Biochemist: The target is large ribosomal subunit protein uL29 from unclassified candidate division Zixibacteria: MRTSELRDLTKDEVLVRKEELEKEIFNLKIRQATKQIENPLKIRTIKRELARIRTILHEDEMGTRNLATKGETKNA

The starting antibody Fv is: VH: EVQLVQSGAEVKKPGESLKISCKGSGYDFTNHLIGWVRQMPGKGLEWMGIILPLDSLRRYSPSFQGQVTISADKSISTAYLQWSSLKASDTAMYYCARVDAQHWALDFWGQGTLVTVSS VL: DIQMTQSPSSLSASVGDRVTITCRASQSVSSALNWYQQKPGKAPKLLIYAASSLQSGVPSRFSGSGSGTDFTLTISSLQPEDFATYYCQQNRYIYTTFGQGTKVEVK

Structural biologist: However plausible, these structures and binding effects are all computed, not measured.

Biochemist: Numbering each chain sequentially, heavy-chain Asn31 in CDR-H1 grazes target Ile30, Ala33 and Thr34, while light-chain Tyr95 in CDR-L3 rests on target Glu19. Is binding better after heavy-chain p.Asn31Val + light-chain p.Tyr95Arg, or not?

Structural biologist: Predicted better, yes, so this becomes the baseline. The valine meets target Thr34, and light-chain Arg95 and Ile94 gain backbone hydrogen bonds with target Glu19. Either edit could be responsible.

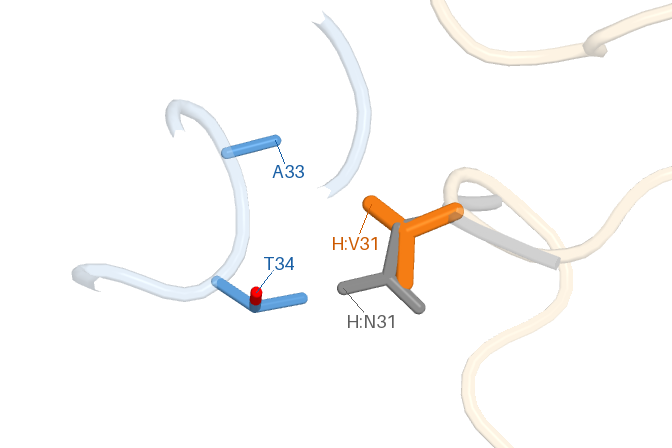
Heavy-chain p.Asn31Val near target Ala33 and Thr34, with the old side chain gray, the new orange and the target blue. Each close-up shows one of several predicted models, with close polar atoms joined by dashes; the text goes by what most predictions agree on, which may be fewer bonds.

Biochemist: Heavy-chain Ala101 in CDR-H3 skims target Asn27 and Ile30; light-chain Arg92 salt-bridges target Glu20. Is heavy-chain p.Ala101His + light-chain p.Arg92Gln a stronger or weaker binder than the baseline?

Structural biologist: Neither; it is modelled about on par, so the baseline stays. The histidine leans on target Ile30, perhaps offsetting the lost bridge.

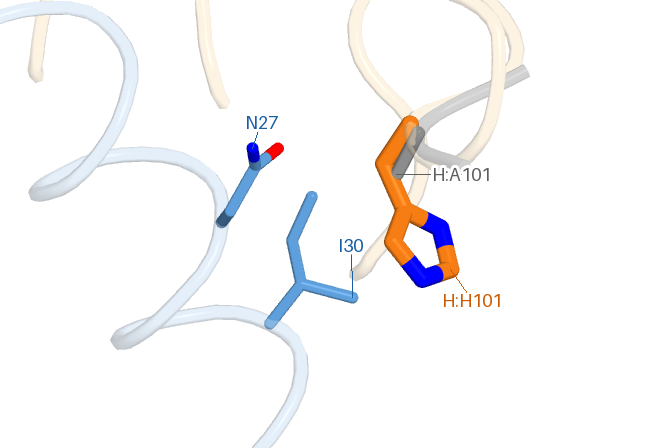
Heavy-chain p.Ala101His near target Asn27 and Ile30.

Biochemist: Heavy-chain Arg59 in CDR-H2 salt-bridges target Glu19 and Glu22, touches Phe26 and sits near the like-charged Lys18. Light-chain Arg95 hydrogen-bonds target Glu19. Would heavy-chain p.Arg59Phe + light-chain p.Arg95Asn make binding worse or better?

Structural biologist: Neither, by prediction. The phenylalanine still touches target Phe26, and the asparagine keeps the backbone bond. Relieved repulsion may balance the lost bridges.

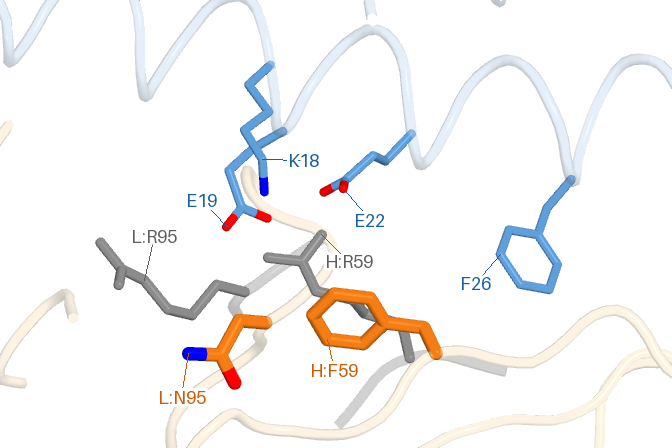
Heavy-chain p.Arg59Phe + light-chain p.Arg95Asn near target Lys18, Glu19, Glu22 and Phe26.

Biochemist: Heavy-chain Leu54 brushes target Lys29 and Ala33. Tell me whether heavy-chain p.Leu54Met + p.Arg59Thr, again replacing that bridging arginine, helps or harms.

Structural biologist: Neither, really, as computed. The methionine reaches target Ala33 and the threonine retains target Phe26, suggesting those bridges are dispensable.

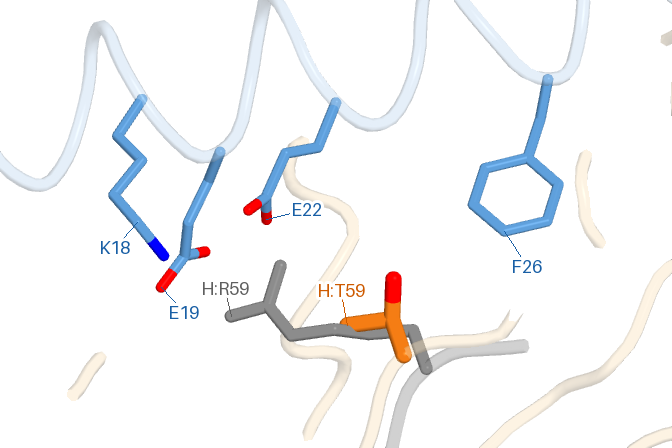
Heavy-chain p.Arg59Thr near target Lys18, Glu19, Glu22 and Phe26.

Biochemist: Heavy-chain Leu52 lies against target Phe26, Lys29 and Ile30. Is binding better after heavy-chain p.Leu52Gln + p.Arg59Ile, or not?

Structural biologist: No, it's predicted worse. Both new residues contact only target Phe26. Since the arginine was replaceable before, polar glutamine on a hydrophobic patch is the likelier cause.

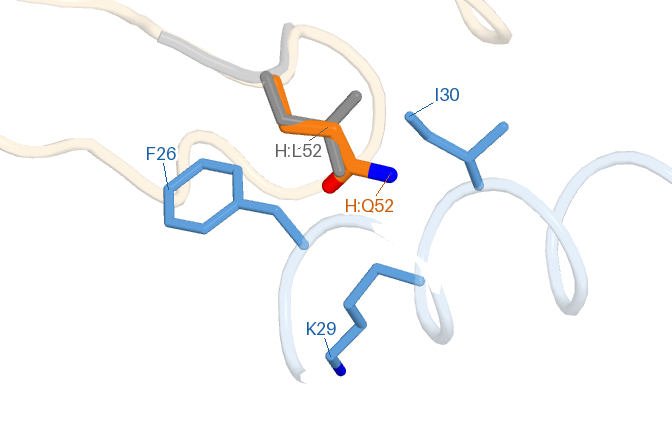
Heavy-chain p.Leu52Gln near target Phe26, Lys29 and Ile30.

Biochemist: Heavy-chain Trp104 in CDR-H3 covers target Lys23, Phe26 and Asn27, hydrogen-bonding the last. Light-chain Tyr93 touches target Val16 and Glu19. Is heavy-chain p.Trp104Glu + light-chain p.Tyr93Asn stronger or weaker?

Structural biologist: Far weaker, by prediction, and this candidate cannot be placed reliably on the target. Burying a charge where a broad aromatic ring sat is probably costly, though the asparagine may contribute.

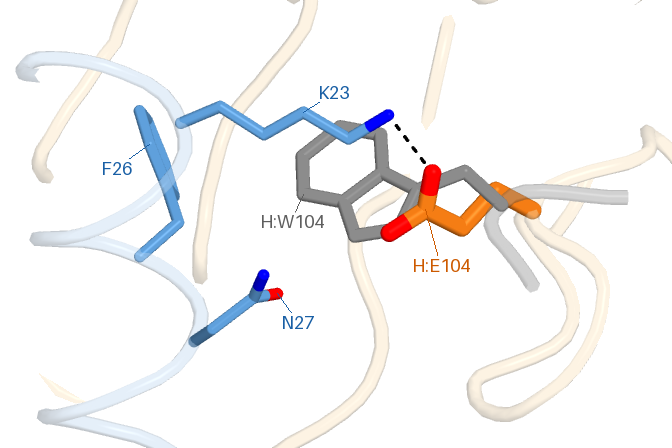
Heavy-chain p.Trp104Glu with target Lys23, Phe26 and Asn27.

Biochemist: Heavy-chain Val31 meets target Thr34, and light-chain Tyr93 target Val16 and Glu19. Would heavy-chain p.Val31Ile + light-chain p.Tyr93His make binding worse or better?

Structural biologist: Neither better nor worse, as modelled. The isoleucine makes only glancing contact and the histidine keeps target Glu19. Light-chain Ile94 picks up target Glu22, possibly compensating.

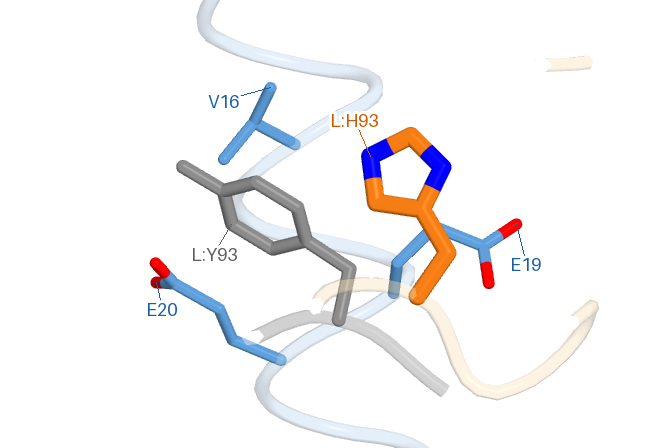
Light-chain p.Tyr93His near target Val16, Glu19 and Glu20.

Biochemist: Heavy-chain Asp55 salt-bridges target Lys29, as light-chain Arg92 does target Glu20. Does heavy-chain p.Asp55Gly + light-chain p.Arg92Pro help or harm?

Structural biologist: It harms predicted binding. Neither replacement holds a lasting contact, and heavy-chain Trp104 loses its hydrogen bond. Losing both bridges may explain it, though glycine and proline could also reshape the loops.

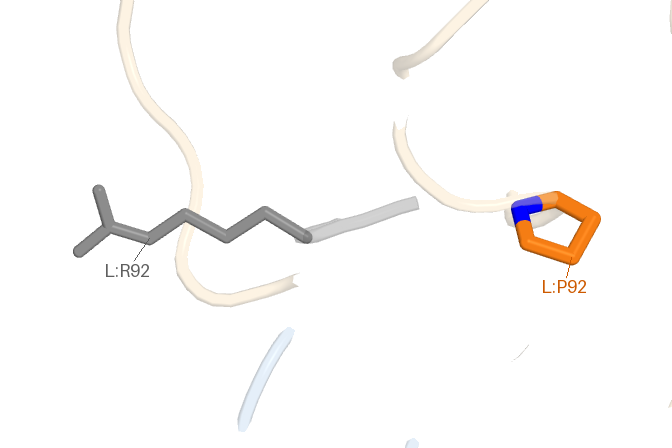
Light-chain p.Arg92Pro, with the old binder laid onto the new pose.

Biochemist: Heavy-chain Leu57 rests on target Phe26 and Lys29. Light-chain Ile94 touches target Lys23 and Phe26, with a backbone bond to Glu19. Is binding better after heavy-chain p.Leu57Trp + light-chain p.Ile94Glu, or not?

Structural biologist: No, it's computed to be far worse, with no trustworthy pose. Tryptophan may crowd target Phe26, while glutamate would bring negative charge near target Glu19 and Glu22.

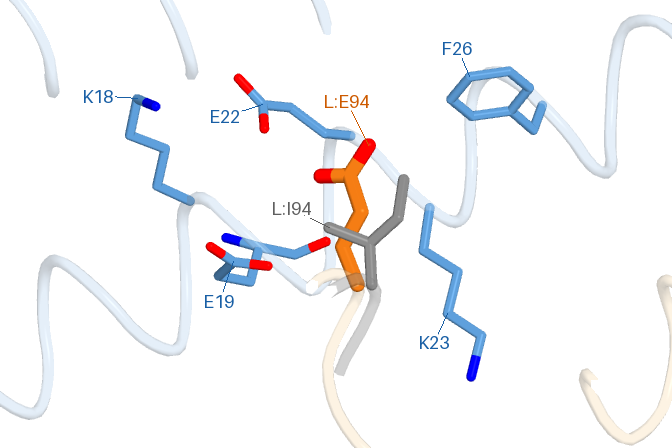
Light-chain p.Ile94Glu laid onto the earlier design's pose, near target Glu19, Glu22, Lys23 and Phe26.

Biochemist: Light-chain Ser30 in CDR-L1 has no consistent contact. Changing it along with that same isoleucine, is light-chain p.Ser30Arg + p.Ile94Val stronger or weaker?

Structural biologist: Stronger, by prediction, making it the baseline. The valine keeps target Lys23 and Phe26 but drops the backbone bond, and the arginine just reaches target Glu20. The contacts explain little, though charge attraction may help.

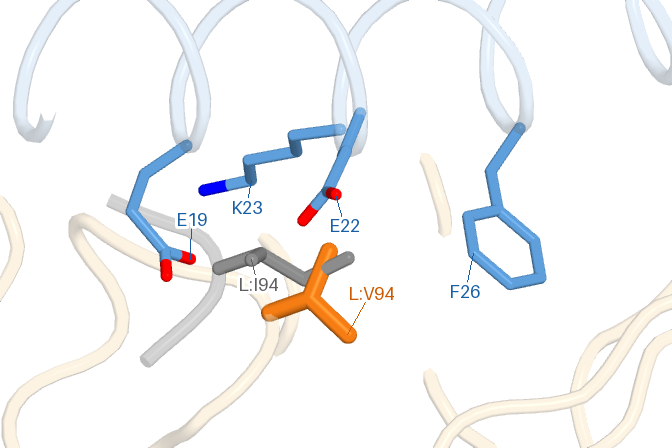
Light-chain p.Ile94Val near target Glu19, Glu22, Lys23 and Phe26.

Biochemist: Light-chain Arg30 now skims target Glu20, and light-chain Tyr93 leans on target Glu19. Hypothetically, would light-chain p.Arg30Ser + p.Tyr93Gln bind worse or better?

Structural biologist: Worse, as modelled. The glutamine keeps target Glu19, but the serine loses touch. That hints the arginine is useful, without isolating it.

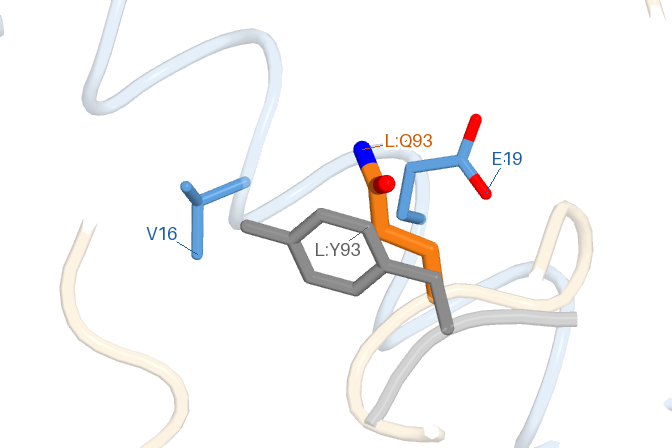
Light-chain p.Tyr93Gln near target Val16 and Glu19.

Biochemist: Heavy-chain Arg58 grazes target Phe26, which heavy-chain Trp104 covers along with target Lys23 and Asn27. Tell me plainly whether heavy-chain p.Arg58Leu + p.Trp104Tyr helps or harms.

Structural biologist: It is expected to harm. The leucine stays marginal; the tyrosine keeps the hydrogen bond to target Asn27 but loses Phe26. Heavy-chain Leu52 and Asp55 shed contacts too. The smaller ring may be unable to span the site.

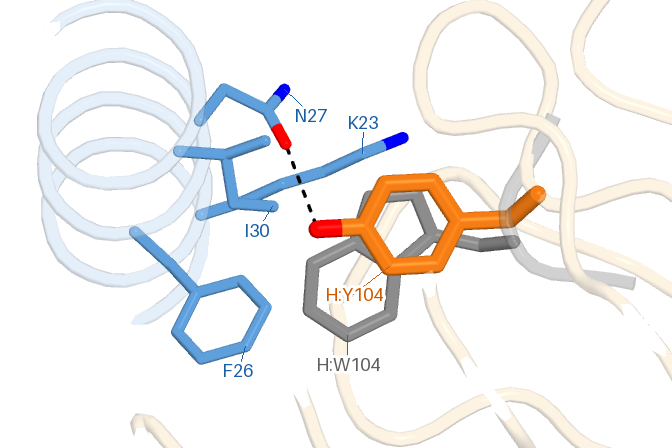
Heavy-chain p.Trp104Tyr near target Lys23, Phe26, Asn27 and Ile30.

Biochemist: Heavy-chain Leu33 sits against target Phe26 and Ile30, and heavy-chain Leu57 against target Phe26 and Lys29. Is binding better after heavy-chain p.Leu33Trp + p.Leu57Val, or not?

Structural biologist: No, it's predicted far worse. The tryptophan keeps both partners, the valine scarcely reaches its own, and heavy-chain Leu52 loses target Phe26. Excess bulk and insufficient reach could each spoil the fit.

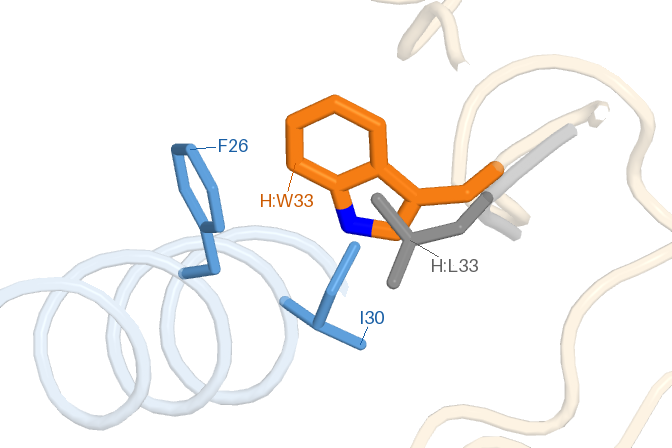
Heavy-chain p.Leu33Trp near target Phe26 and Ile30.

Biochemist: In this baseline, heavy-chain Arg59 touches only target Phe26, and light-chain Tyr93 target Glu19. Is heavy-chain p.Arg59Ser + light-chain p.Tyr93Leu stronger or weaker?

Structural biologist: Neither; the candidate is computed about level. Both contacts survive and the leucine adds target Val16, so neither original side chain seems essential.

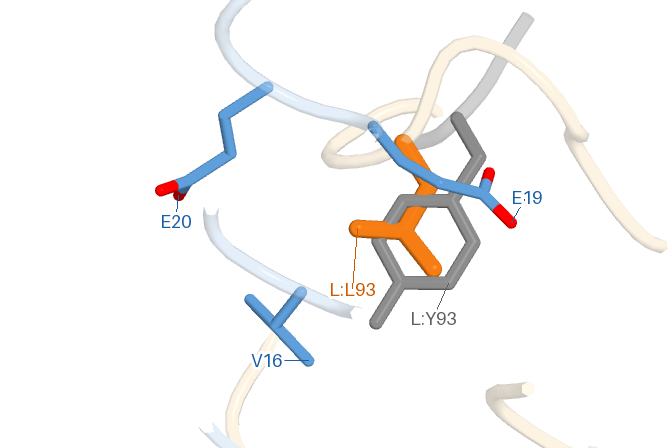
Light-chain p.Tyr93Leu near target Val16, Glu19 and Glu20.

Biochemist: With that tyrosine on target Glu19, and heavy-chain Leu33 on target Phe26 and Ile30, would heavy-chain p.Leu33Ile + light-chain p.Tyr93Gly make binding worse or better?

Structural biologist: Better, by prediction, and it becomes the baseline. The isoleucine keeps both partners, while the glycine hardly engages. Light-chain Gln27 and Arg92 gain target Asp12 and Val16 respectively, and heavy-chain Leu54 gains target Ala33. Either edit might let the loops settle closer.

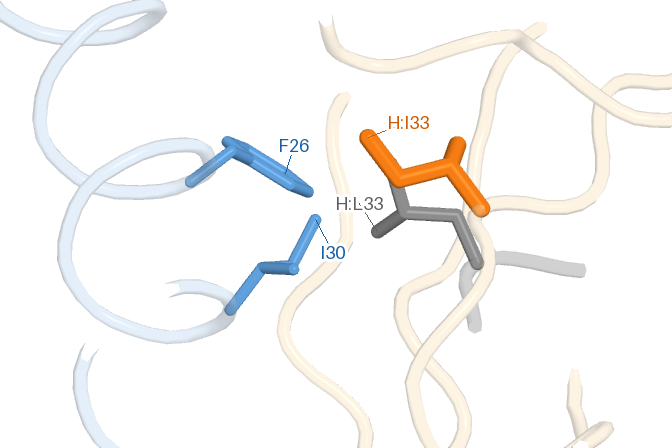
Heavy-chain p.Leu33Ile near target Phe26 and Ile30.

Biochemist: Heavy-chain Ile50 touches target Phe26, and heavy-chain Asp55 pairs with target Lys29. Does heavy-chain p.Ile50Arg + p.Asp55Tyr help or harm?

Structural biologist: It greatly harms modelled binding. The arginine still meets target Phe26, and the tyrosine trades the salt bridge for contact with target Ala33. Charge in the hydrophobic cluster and the missing bridge are both plausible causes.

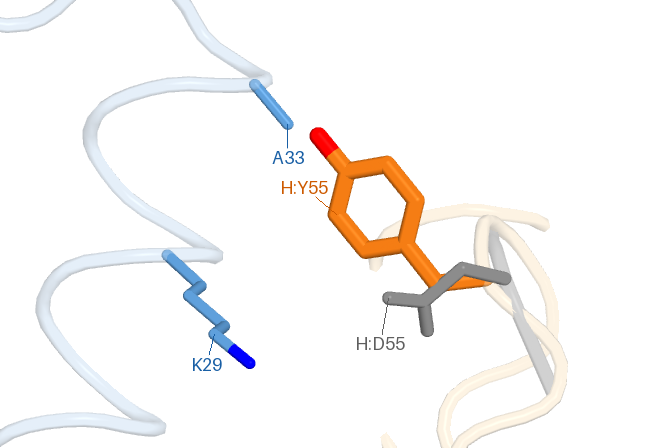
Heavy-chain p.Asp55Tyr near target Lys29 and Ala33, with the old binder laid onto the new pose.

Biochemist: Heavy-chain Leu52 contacts target Phe26 and Ile30; heavy-chain Arg59 now touches target Phe26 and salt-bridges Glu22. Is binding better after heavy-chain p.Leu52Pro + p.Arg59Tyr, or not?

Structural biologist: No, it's predicted far worse. The proline loses target Ile30, the tyrosine merely brushes target Glu22, and light-chain Val94 leaves target Phe26. Proline may distort CDR-H2, though the tyrosine could share the blame.

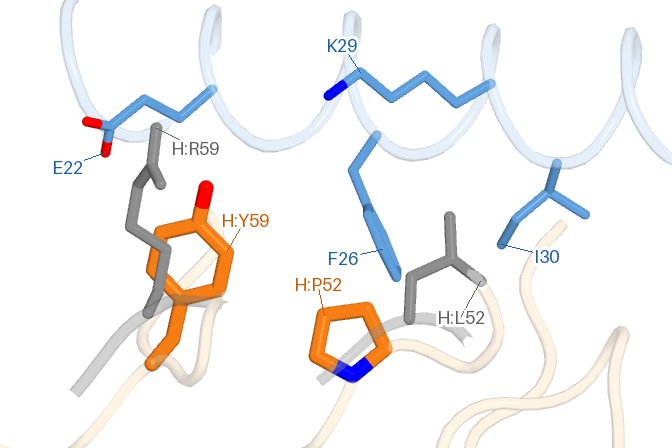
Heavy-chain p.Leu52Pro + p.Arg59Tyr near target Glu22, Phe26, Lys29 and Ile30.

Biochemist: Which candidate is best overall?

Structural biologist: The one carrying heavy-chain p.Asn31Val + p.Leu33Ile and light-chain p.Ser30Arg + p.Tyr93Gly + p.Ile94Val + p.Tyr95Arg. It is predicted to bind far better than the start, with moderate confidence in its interface: VH: EVQLVQSGAEVKKPGESLKISCKGSGYDFTVHIIGWVRQMPGKGLEWMGIILPLDSLRRYSPSFQGQVTISADKSISTAYLQWSSLKASDTAMYYCARVDAQHWALDFWGQGTLVTVSS VL: DIQMTQSPSSLSASVGDRVTITCRASQSVRSALNWYQQKPGKAPKLLIYAASSLQSGVPSRFSGSGSGTDFTLTISSLQPEDFATYYCQQNRGVRTTFGQGTKVEVK

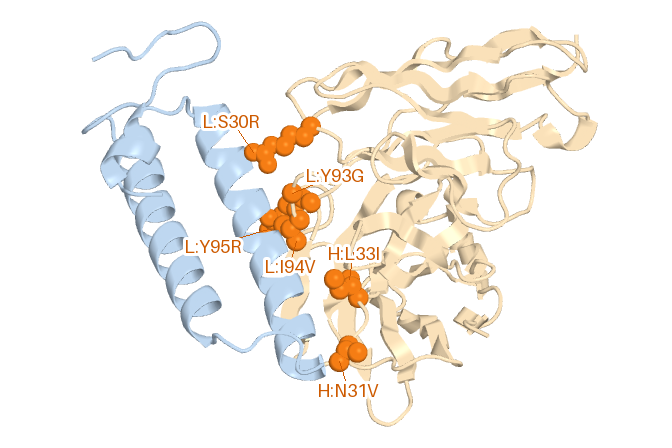
The final complex, with the target pale blue, the binder pale orange and side chains changed from the start as orange spheres.

Biochemist: What does this target want from a binder?

Structural biologist: The predictions favor a closely fitted hydrophobic cradle around the target's helical Phe26 and Ile30. Medium-sized aliphatic side chains at heavy-chain 33, 50, 52 and 57 and light-chain 94 form it, together with heavy-chain Trp104, which also hydrogen-bonds target Asn27.

Around it, they favor complementary charges: heavy-chain Asp55 for target Lys29, and light-chain arginines at 30, 92 and 95 for target Glu19, Glu20 and Glu22. Heavy-chain 59 and light-chain 93 accept varied side chains.

Because the edits come in pairs, individual roles remain inferences. Still, the predictions argue against putting charge or extra bulk into the cradle, shrinking its tryptophan, introducing proline at loop contacts, or giving up the bridge to target Lys29.